Side-chain swaps in a nanobody designed against holo-ACP synthase

The target was holo-ACP synthase from Faecalibaculum rodentium.

Target sequence: MIEGTGCDLVRISRIDRYLDQLETRILSQADRRLAAGFSRKRRLEFAAGRFALKESLVKAFHGTRTAGSFLIETGESGQPVVVGERLRISCSVSHDGEYAMAWVVVES

Starting nanobody, numbered sequentially along the chain: QVQLVESGGGLVQVGGSLRLSCVVSGSDIRTAWMGWYRQAPGKRREMVADITSFGLTDYAGSVKGRFTISRDNAKKTSYLQMNNVKPEDTGVYYCRLENSGTYWGQGTQVTVSS

Predicted structure:
Amino acid sequence: MIEGTGCDLVRISRIDRYLDQLETRILSQADRRLAAGFSRKRRLEFAAGRFALKESLVKAFHGTRTAGSFLIETGESGQPVVVGERLRISCSVSHDGEYAMAWVVVES
Amino acid sequence: QVQLVESGGGLVQVGGSLRLSCVVSGSDIRTAWMGWYRQAPGKRREMVADITSFGLTDYAGSVKGRFTISRDNAKKTSYLQMNNVKPEDTGVYYCRLENSGTYWGQGTQVTVSS
């Protein structure tokens, strides 16, 4: 049963001036270590994707959860994985240099 | 329909403090970005402060350290705390909401007098 869906589109240039705040606030410790090895451009795309994914999760849970309550890690193939949730969560992130987009489906 | 109503404007002495409020109706603000802009006579509307849905903030250089933007999603409200105001802070202050669209309030006048 689909309990909710969410998507979010983020203009990457709007995120740039928030990059340090985003990395501190929204990345897991492991993802911060991973991102430390990236160029600034890659860091920005990575953080924007995580921002969009957390926004999408808030929408998919109908605002009953805060963005900070979700833990997102990076899987072995580089894919985002939402961890520690009772419900089944499928998600994807994409970007094209100007925008980052995320999509989530929440299933019981 | 989405409506933004600013309040809290008025006359304030140089060095004083003022708190502006913007109450949103007709929209959920949890994923929205909010901001405060101002316009002095004969000048363009300029950004004063921005706050993302996550609570990340940015400020115009002229107000950094003196003004603080905040939000209360439960009350659908954005606040601008203006401390140590200066004559150049005089103008009409507009609330902005950005989600699926961009919405503006009608503005509230702030006048800084010596």

All structures and outcomes described here were computed rather than measured, and experiments might show different effects on binding.

Trial 1. R30T in CDR1, together with G55N in CDR2, scored about level with the parent, meaning the best design so far. Binder Arg30 had hydrogen-bonded to the backbone of target His62 and Gly63, whereas the shorter threonine only grazed target Val58. Binder residue 55 brushed target Arg25 as either glycine or asparagine. The arginine's hydrogen bonds therefore seemed dispensable, but neither swap was kept.

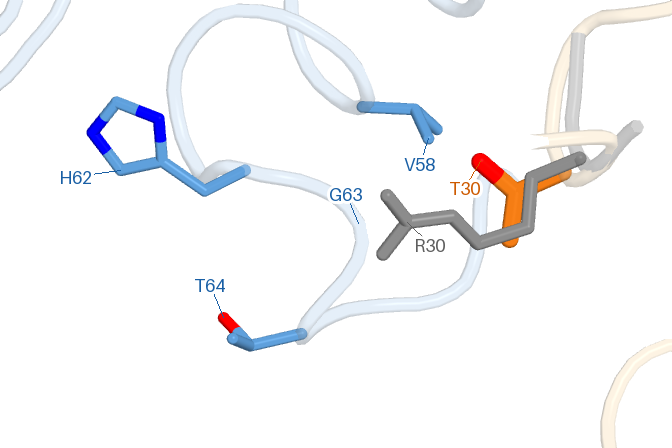
R30T near target Val58, His62 and Gly63, with the old side chain in gray, the new one in orange and target residues in blue. Throughout, dashed lines are the polar contacts of just the one model drawn; only those that persist from model to model count as bonds in the text.

Trial 2. Pairing M34L in CDR1 with G55N was predicted to impair binding. In the parent, binder Met34 had no persistent contact with the target and Gly55 lay lightly against target Arg25. The variant could not be placed reliably, and those sparse contacts did not explain why. Residue 34 usually points into a nanobody's core, so an indirect effect on the loop was possible.

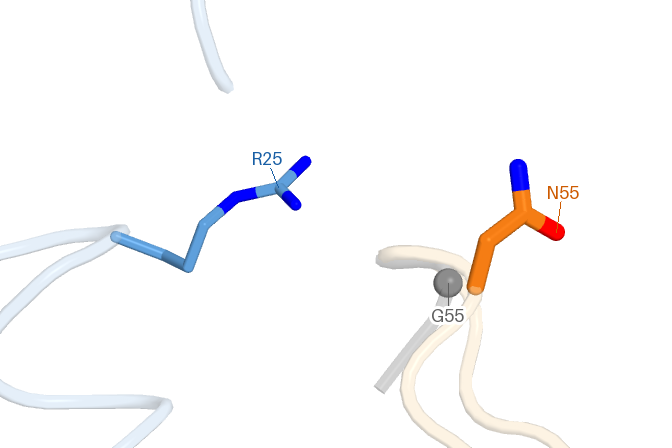
G55N beside target Arg25.

Trial 3. Made alone, R30T was neither favored nor disfavored by the calculation. The binder again lost its hydrogen bonds to the backbone of target His62 and Gly63, leaving Thr30 in marginal contact with target Val58 and Gly63. Such bonds to a loop may be worth little when water can replace them. The starting design remained the parent.

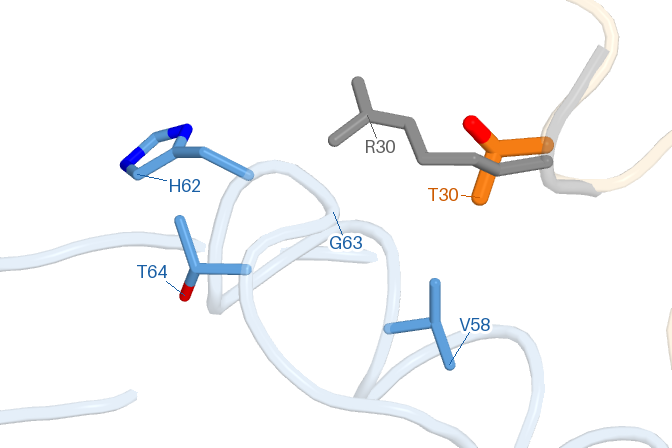
R30T with target Val58, His62, Gly63 and Thr64.

Trial 4. The CDR2 swaps D50K and L56D gave a design that was inferior by the score. Binder Asp50 had formed a salt bridge with target Arg17, and Leu56 had nestled among target Tyr18, Gln21, Leu22 and Arg25. No dependable binding mode emerged for the variant. Lysine would face a positive charge and aspartate would put a carboxylate into a partly nonpolar site, so either could have been responsible.

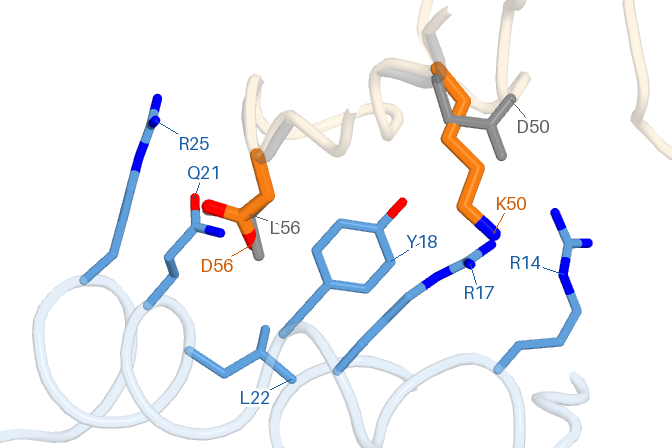
L56D and D50K overlaid on the parent's pose, with target Arg14, Arg17, Tyr18, Gln21, Leu22 and Arg25.

Trial 5. The calculation disfavored T31E in CDR1 combined with E98R in CDR3. Binder Thr31 had rested against target Val58 and Lys59, while Glu98 had paired with target Arg14. The variant's position was uncertain. Reversing the charge at 98 would turn attraction into repulsion, and glutamate at 31 would bring a negative charge near target Glu55, but these effects were not separated.

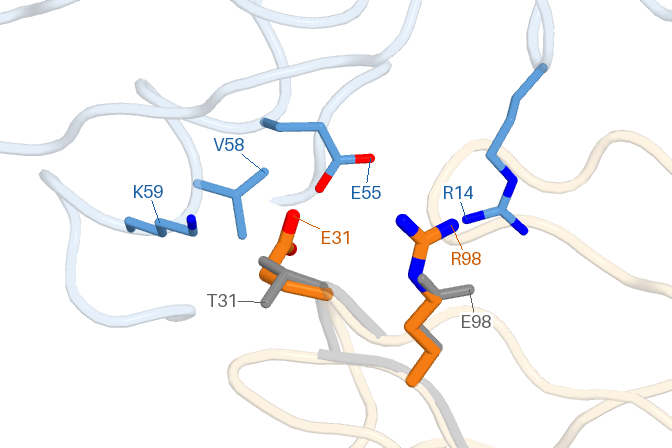
T31E and E98R overlaid on the parent's pose, with target Arg14, Glu55, Val58 and Lys59.

Trial 6. L56F in CDR2 and E98D in CDR3 were together predicted to impair binding. The model found no convincing arrangement to replace the one in which binder Leu56 lay between target Tyr18 and Leu22 and Glu98 reached target Arg14. Both swaps preserved chemical character while changing size. The aromatic ring may have been too bulky, or the aspartate too short for the salt bridge.

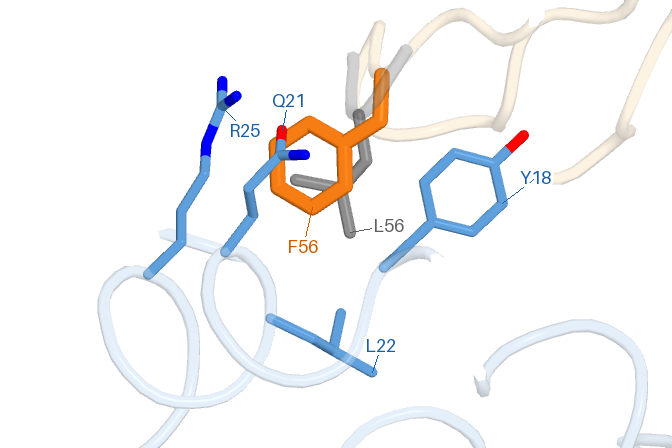
L56F among target Tyr18, Gln21, Leu22 and Arg25.

Trial 7. With F54L in CDR2 and S100G in CDR3, the design was superior by the score. Binder Leu54 kept the phenylalanine's contacts with target Ile26, Phe51 and Lys54 but gave up those with Glu55 and Ala67. The backbone hydrogen bond to target Arg25 passed from binder residue 54 to Gly55, and binder Thr52 and Leu56 now reached target Phe51. Binder Thr31 lost touch with target Val58, while binder Arg96 no longer sat near the similarly charged target Arg14. The smaller leucine may have let CDR2 settle more closely against the helices. Residue 100 made no lasting contact in either form, although an indirect contribution could not be excluded. Both swaps were carried into the new parent.

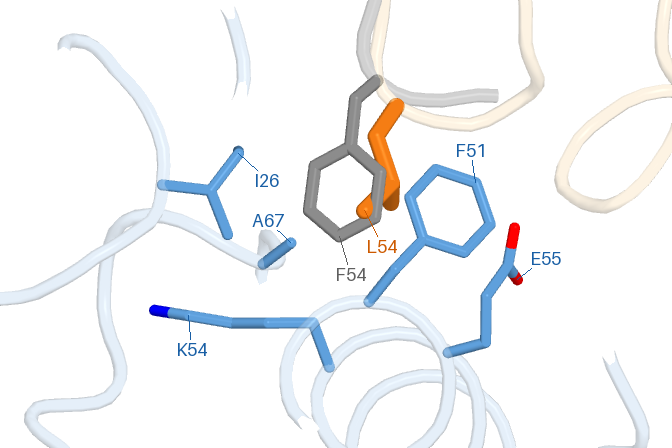
F54L with target Ile26, Phe51, Lys54, Glu55 and Ala67.

Trial 8. L54F, accompanied by G55N, was strongly disfavored by the calculation. In the parent, binder Leu54 sat against target Ile26, Phe51 and Lys54, and the Gly55 backbone bonded to target Arg25. The variant had no trustworthy placement. Restoring the larger ring may have undone the close fit of CDR2, although the asparagine's share was unknown.

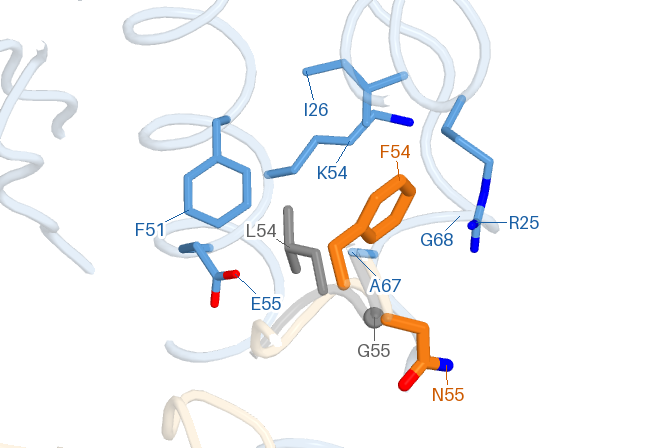
L54F and G55N with target Arg25, Ile26, Phe51, Lys54, Glu55 and Ala67.

Trial 9. The adjacent CDR2 swaps G55D and L56A were predicted to impair binding severely. Binder Leu56 had been surrounded by target Tyr18, Gln21, Leu22, Arg25 and Phe51, next to the backbone bond from Gly55 to target Arg25. The new complex could not be modelled with confidence. Alanine would leave much of the leucine's site empty, a plausible cause, though the added charge at 55 may also have mattered.

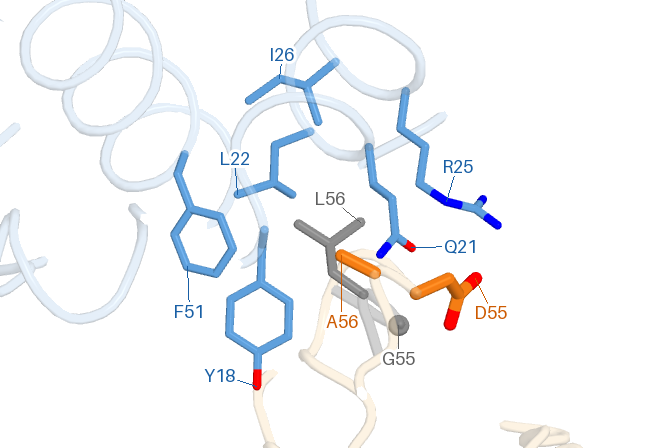
L56A and G55D with target Tyr18, Gln21, Leu22, Arg25, Ile26 and Phe51.

Trial 10. A variant carrying T31S in CDR1 and L54F in CDR2 was far inferior by the score. Binder Thr31 had leaned on target Lys59, and Leu54 on the patch around target Ile26 and Phe51. The variant's orientation was left unresolved. Serine removed a methyl group available for packing, but the resemblance to trial 8 cast more suspicion on the phenylalanine that the two variants shared.

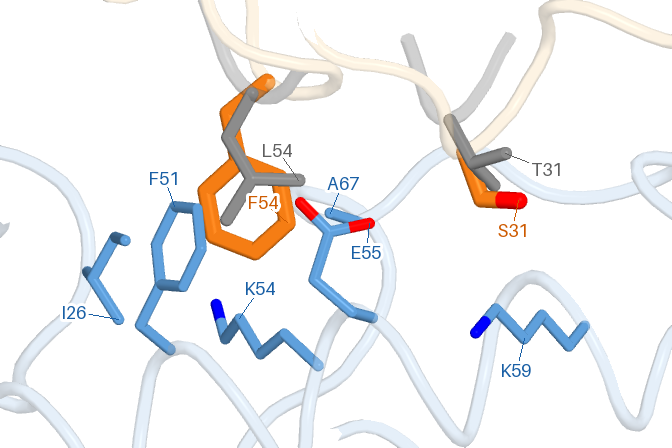
L54F and T31S with target Ile26, Phe51, Lys54, Glu55, Lys59 and Ala67.

Trial 11. The calculation heavily disfavored D50S with S53N, both in CDR2. The swaps altered two polar links, the salt bridge from binder Asp50 to target Arg17 and the hydrogen bond from binder Ser53 to target Glu55. No reliable complex resulted. Serine at 50 could not supply the charge, and asparagine at 53 may have been too large to bond as the hydroxyl had. The parent was unchanged.

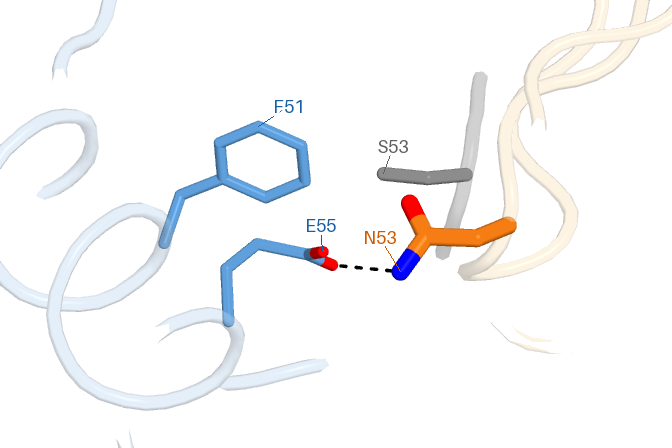
S53N beside target Phe51 and Glu55.

Trial 12. R30T, now made on the design bearing Leu54 and Gly100, was predicted to improve binding. Binder Arg30 had bonded to the backbone of target His62 and lain against Gly63, whereas Thr30 merely skimmed target Val58 and Gly63. These contacts did not explain the gain. Since the same swap had been neutral in trial 3, its value evidently depended on the rest of the binder. It was carried forward.

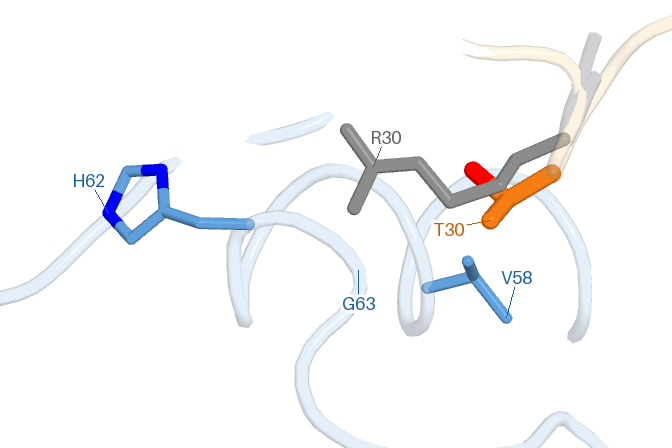
R30T with target Val58, His62 and Gly63.

Trial 13. T31V in CDR1 plus D50E in CDR2 was favored by the calculation. Binder Thr31 had rested on target Lys59 alone, but valine, similar in shape and without the hydroxyl, also met target Glu55 and Val58. In this parent, binder Asp50 came only fleetingly near target Arg17 and Tyr18. Glutamate, longer by a methylene group, formed a salt bridge with target Arg14 and a hydrogen bond to Tyr18. Better nonpolar packing and longer reach could each have contributed, and the variant became the parent.

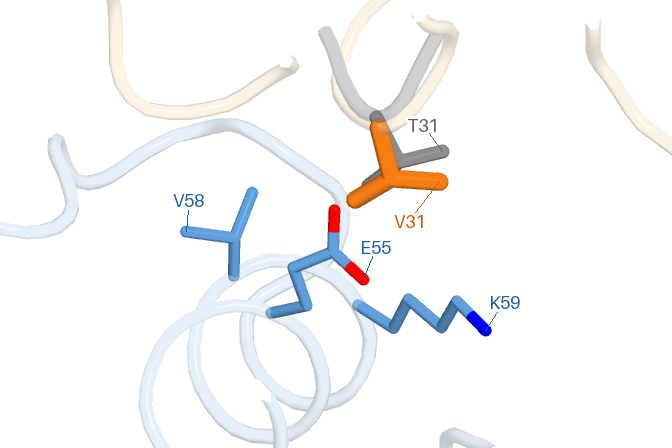
T31V against target Glu55, Val58 and Lys59.

Trial 14. The single CDR1 swap V31D was inferior by the score. Binder Asp31 gained a salt bridge with target Lys59, but it lost the valine's contact with target Val58 and placed its negative charge beside target Glu55. That glutamate lost its hydrogen bond from binder Trp33 and its close packing with Ser53, while binder Leu54 shifted from target Ile26 toward it. Repulsion and poorer packing apparently outweighed the new ion pair, and valine was retained.

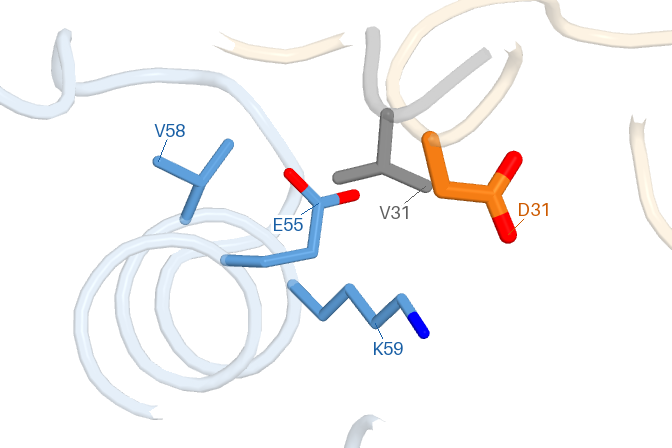
V31D with target Glu55, Val58 and Lys59.

Trial 15. A large predicted impairment of binding followed from E50T in CDR2 with E98N in CDR3. Both binder glutamates had formed salt bridges with target Arg14, and Glu50 had also bonded to target Tyr18. With short, neutral residues in their place, the nanobody could not be docked convincingly. This suggested that Arg14 needed an acidic partner, without showing which glutamate mattered more.

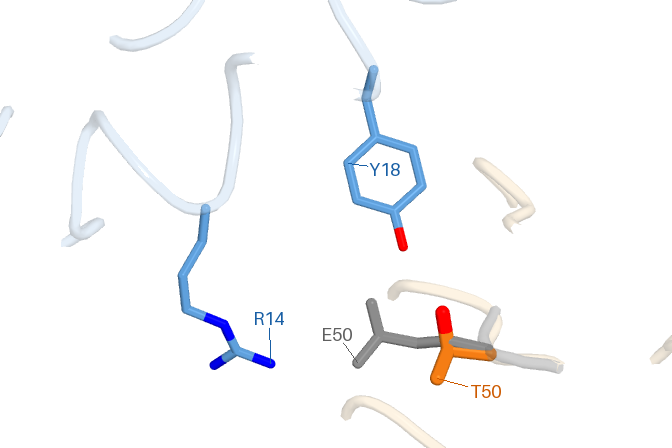
E50T overlaid on the parent's pose, with target Arg14 and Tyr18.

Trial 16. G55N and T57I, both in CDR2, left predicted binding essentially unchanged. Binder residue 55 kept its hydrogen bond to target Arg25, and residue 57 kept its bond to target Gln21. Both bonds used the binder's backbone, which probably explained the tolerance of new side chains. Glycine was thus not essential at 55, but the swaps were not adopted.

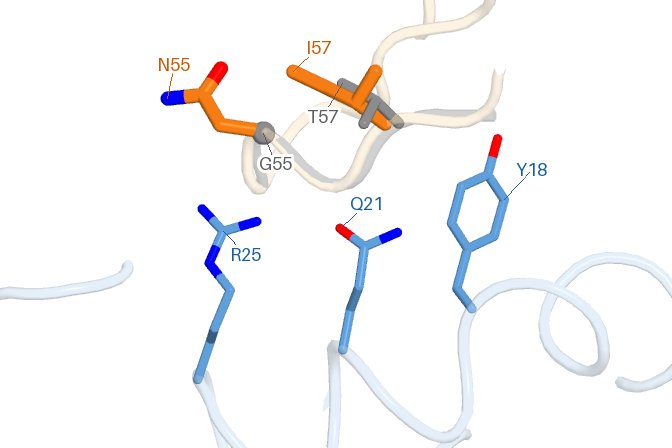
T57I and G55N with target Tyr18, Gln21 and Arg25.

Trial 17. Restoring two starting residues, through V31T in CDR1 and L54F in CDR2, was sharply disfavored by the calculation. Binder Thr31 touched only target Val58, losing Glu55 and Lys59. Binder Phe54 regained its backbone bond to target Arg25 and its contacts with Glu55 and Ala67. However, binder Thr52 left target Phe51, binder Trp33 lost its bond to target Glu55, Ser53 fitted less closely there, and binder Arg96 again approached target Arg14. The ring's wider contacts seemed to come at its neighbors' expense, though the threonine may have shared the cost.

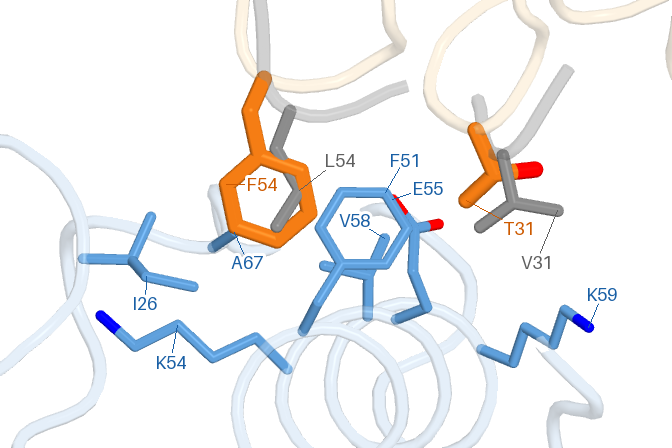
L54F and V31T with target Ile26, Phe51, Lys54, Glu55, Val58, Lys59 and Ala67.

Trial 18. By the score, the CDR2 pair T52I and L54I was markedly inferior. Binder Ile52 met target Tyr18 and Phe51 as threonine had. Binder Ile54 kept target Phe51 but exchanged Ile26 and Lys54 for Arg25, taking over the backbone bond from binder Gly55. Binder Trp33 lost its bond to target Glu55 and Ser53 its packing there, although Thr30 moved onto target Val58. Isoleucine branches nearer the backbone than leucine and may have fitted the site less well, but added bulk at 52 could also have displaced the loop.

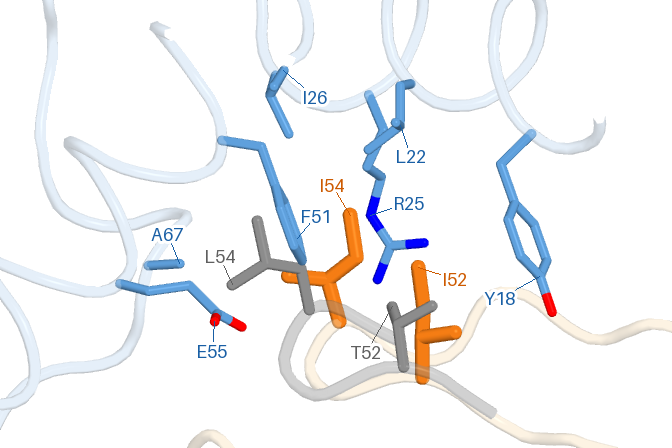
L54I and T52I with target Tyr18, Leu22, Arg25, Ile26, Phe51, Glu55 and Ala67.

The best design overall was that of trial 13, carrying R30T, T31V, D50E, F54L and S100G. It was far superior to the starting nanobody by the score, and its interface was predicted with confidence.

Final sequence: QVQLVESGGGLVQVGGSLRLSCVVSGSDITVAWMGWYRQAPGKRREMVAEITSLGLTDYAGSVKGRFTISRDNAKKTSYLQMNNVKPEDTGVYYCRLENGGTYWGQGTQVTVSS

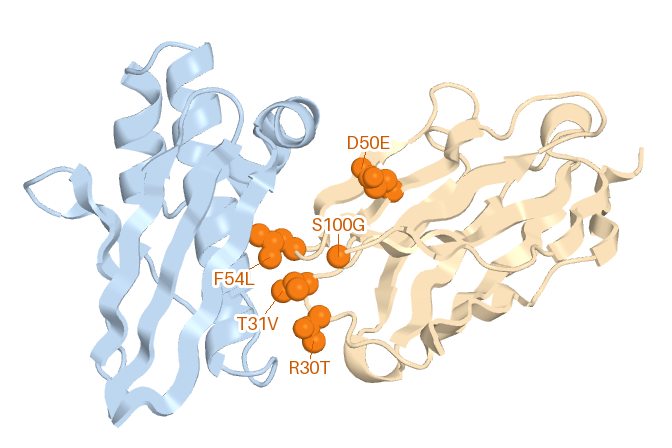
The whole final complex, with the target in pale blue, the binder in pale orange and side chains that differ from the start as orange spheres.

Against this largely helical site, the predictions favored a nonpolar center bordered by matched charges. Binder Leu54 and Leu56 covered the patch formed by target Tyr18, Leu22, Ile26 and Phe51, supported by Thr52 and by Trp33, which was never varied. Every variant that replaced either leucine was disfavored, though always alongside another swap. On the basic side, the models favored acids with enough reach: binder Glu50 and Glu98 for target Arg14, with the untested Asp58 pairing with target Arg17.

Around target Glu55, the best model used neutral hydrogen-bond donors, binder Trp33 and Ser53, and a compact nonpolar valine at 31. Threonine sufficed at binder position 30 and was preferred in the later background. Positions 55 and 57 bonded through their backbones and tolerated asparagine and isoleucine. The predictions argued against an acid at 31, against removing or reversing the negative charges at 50 and 98, and against changing the size or branching of the leucines at 54 and 56.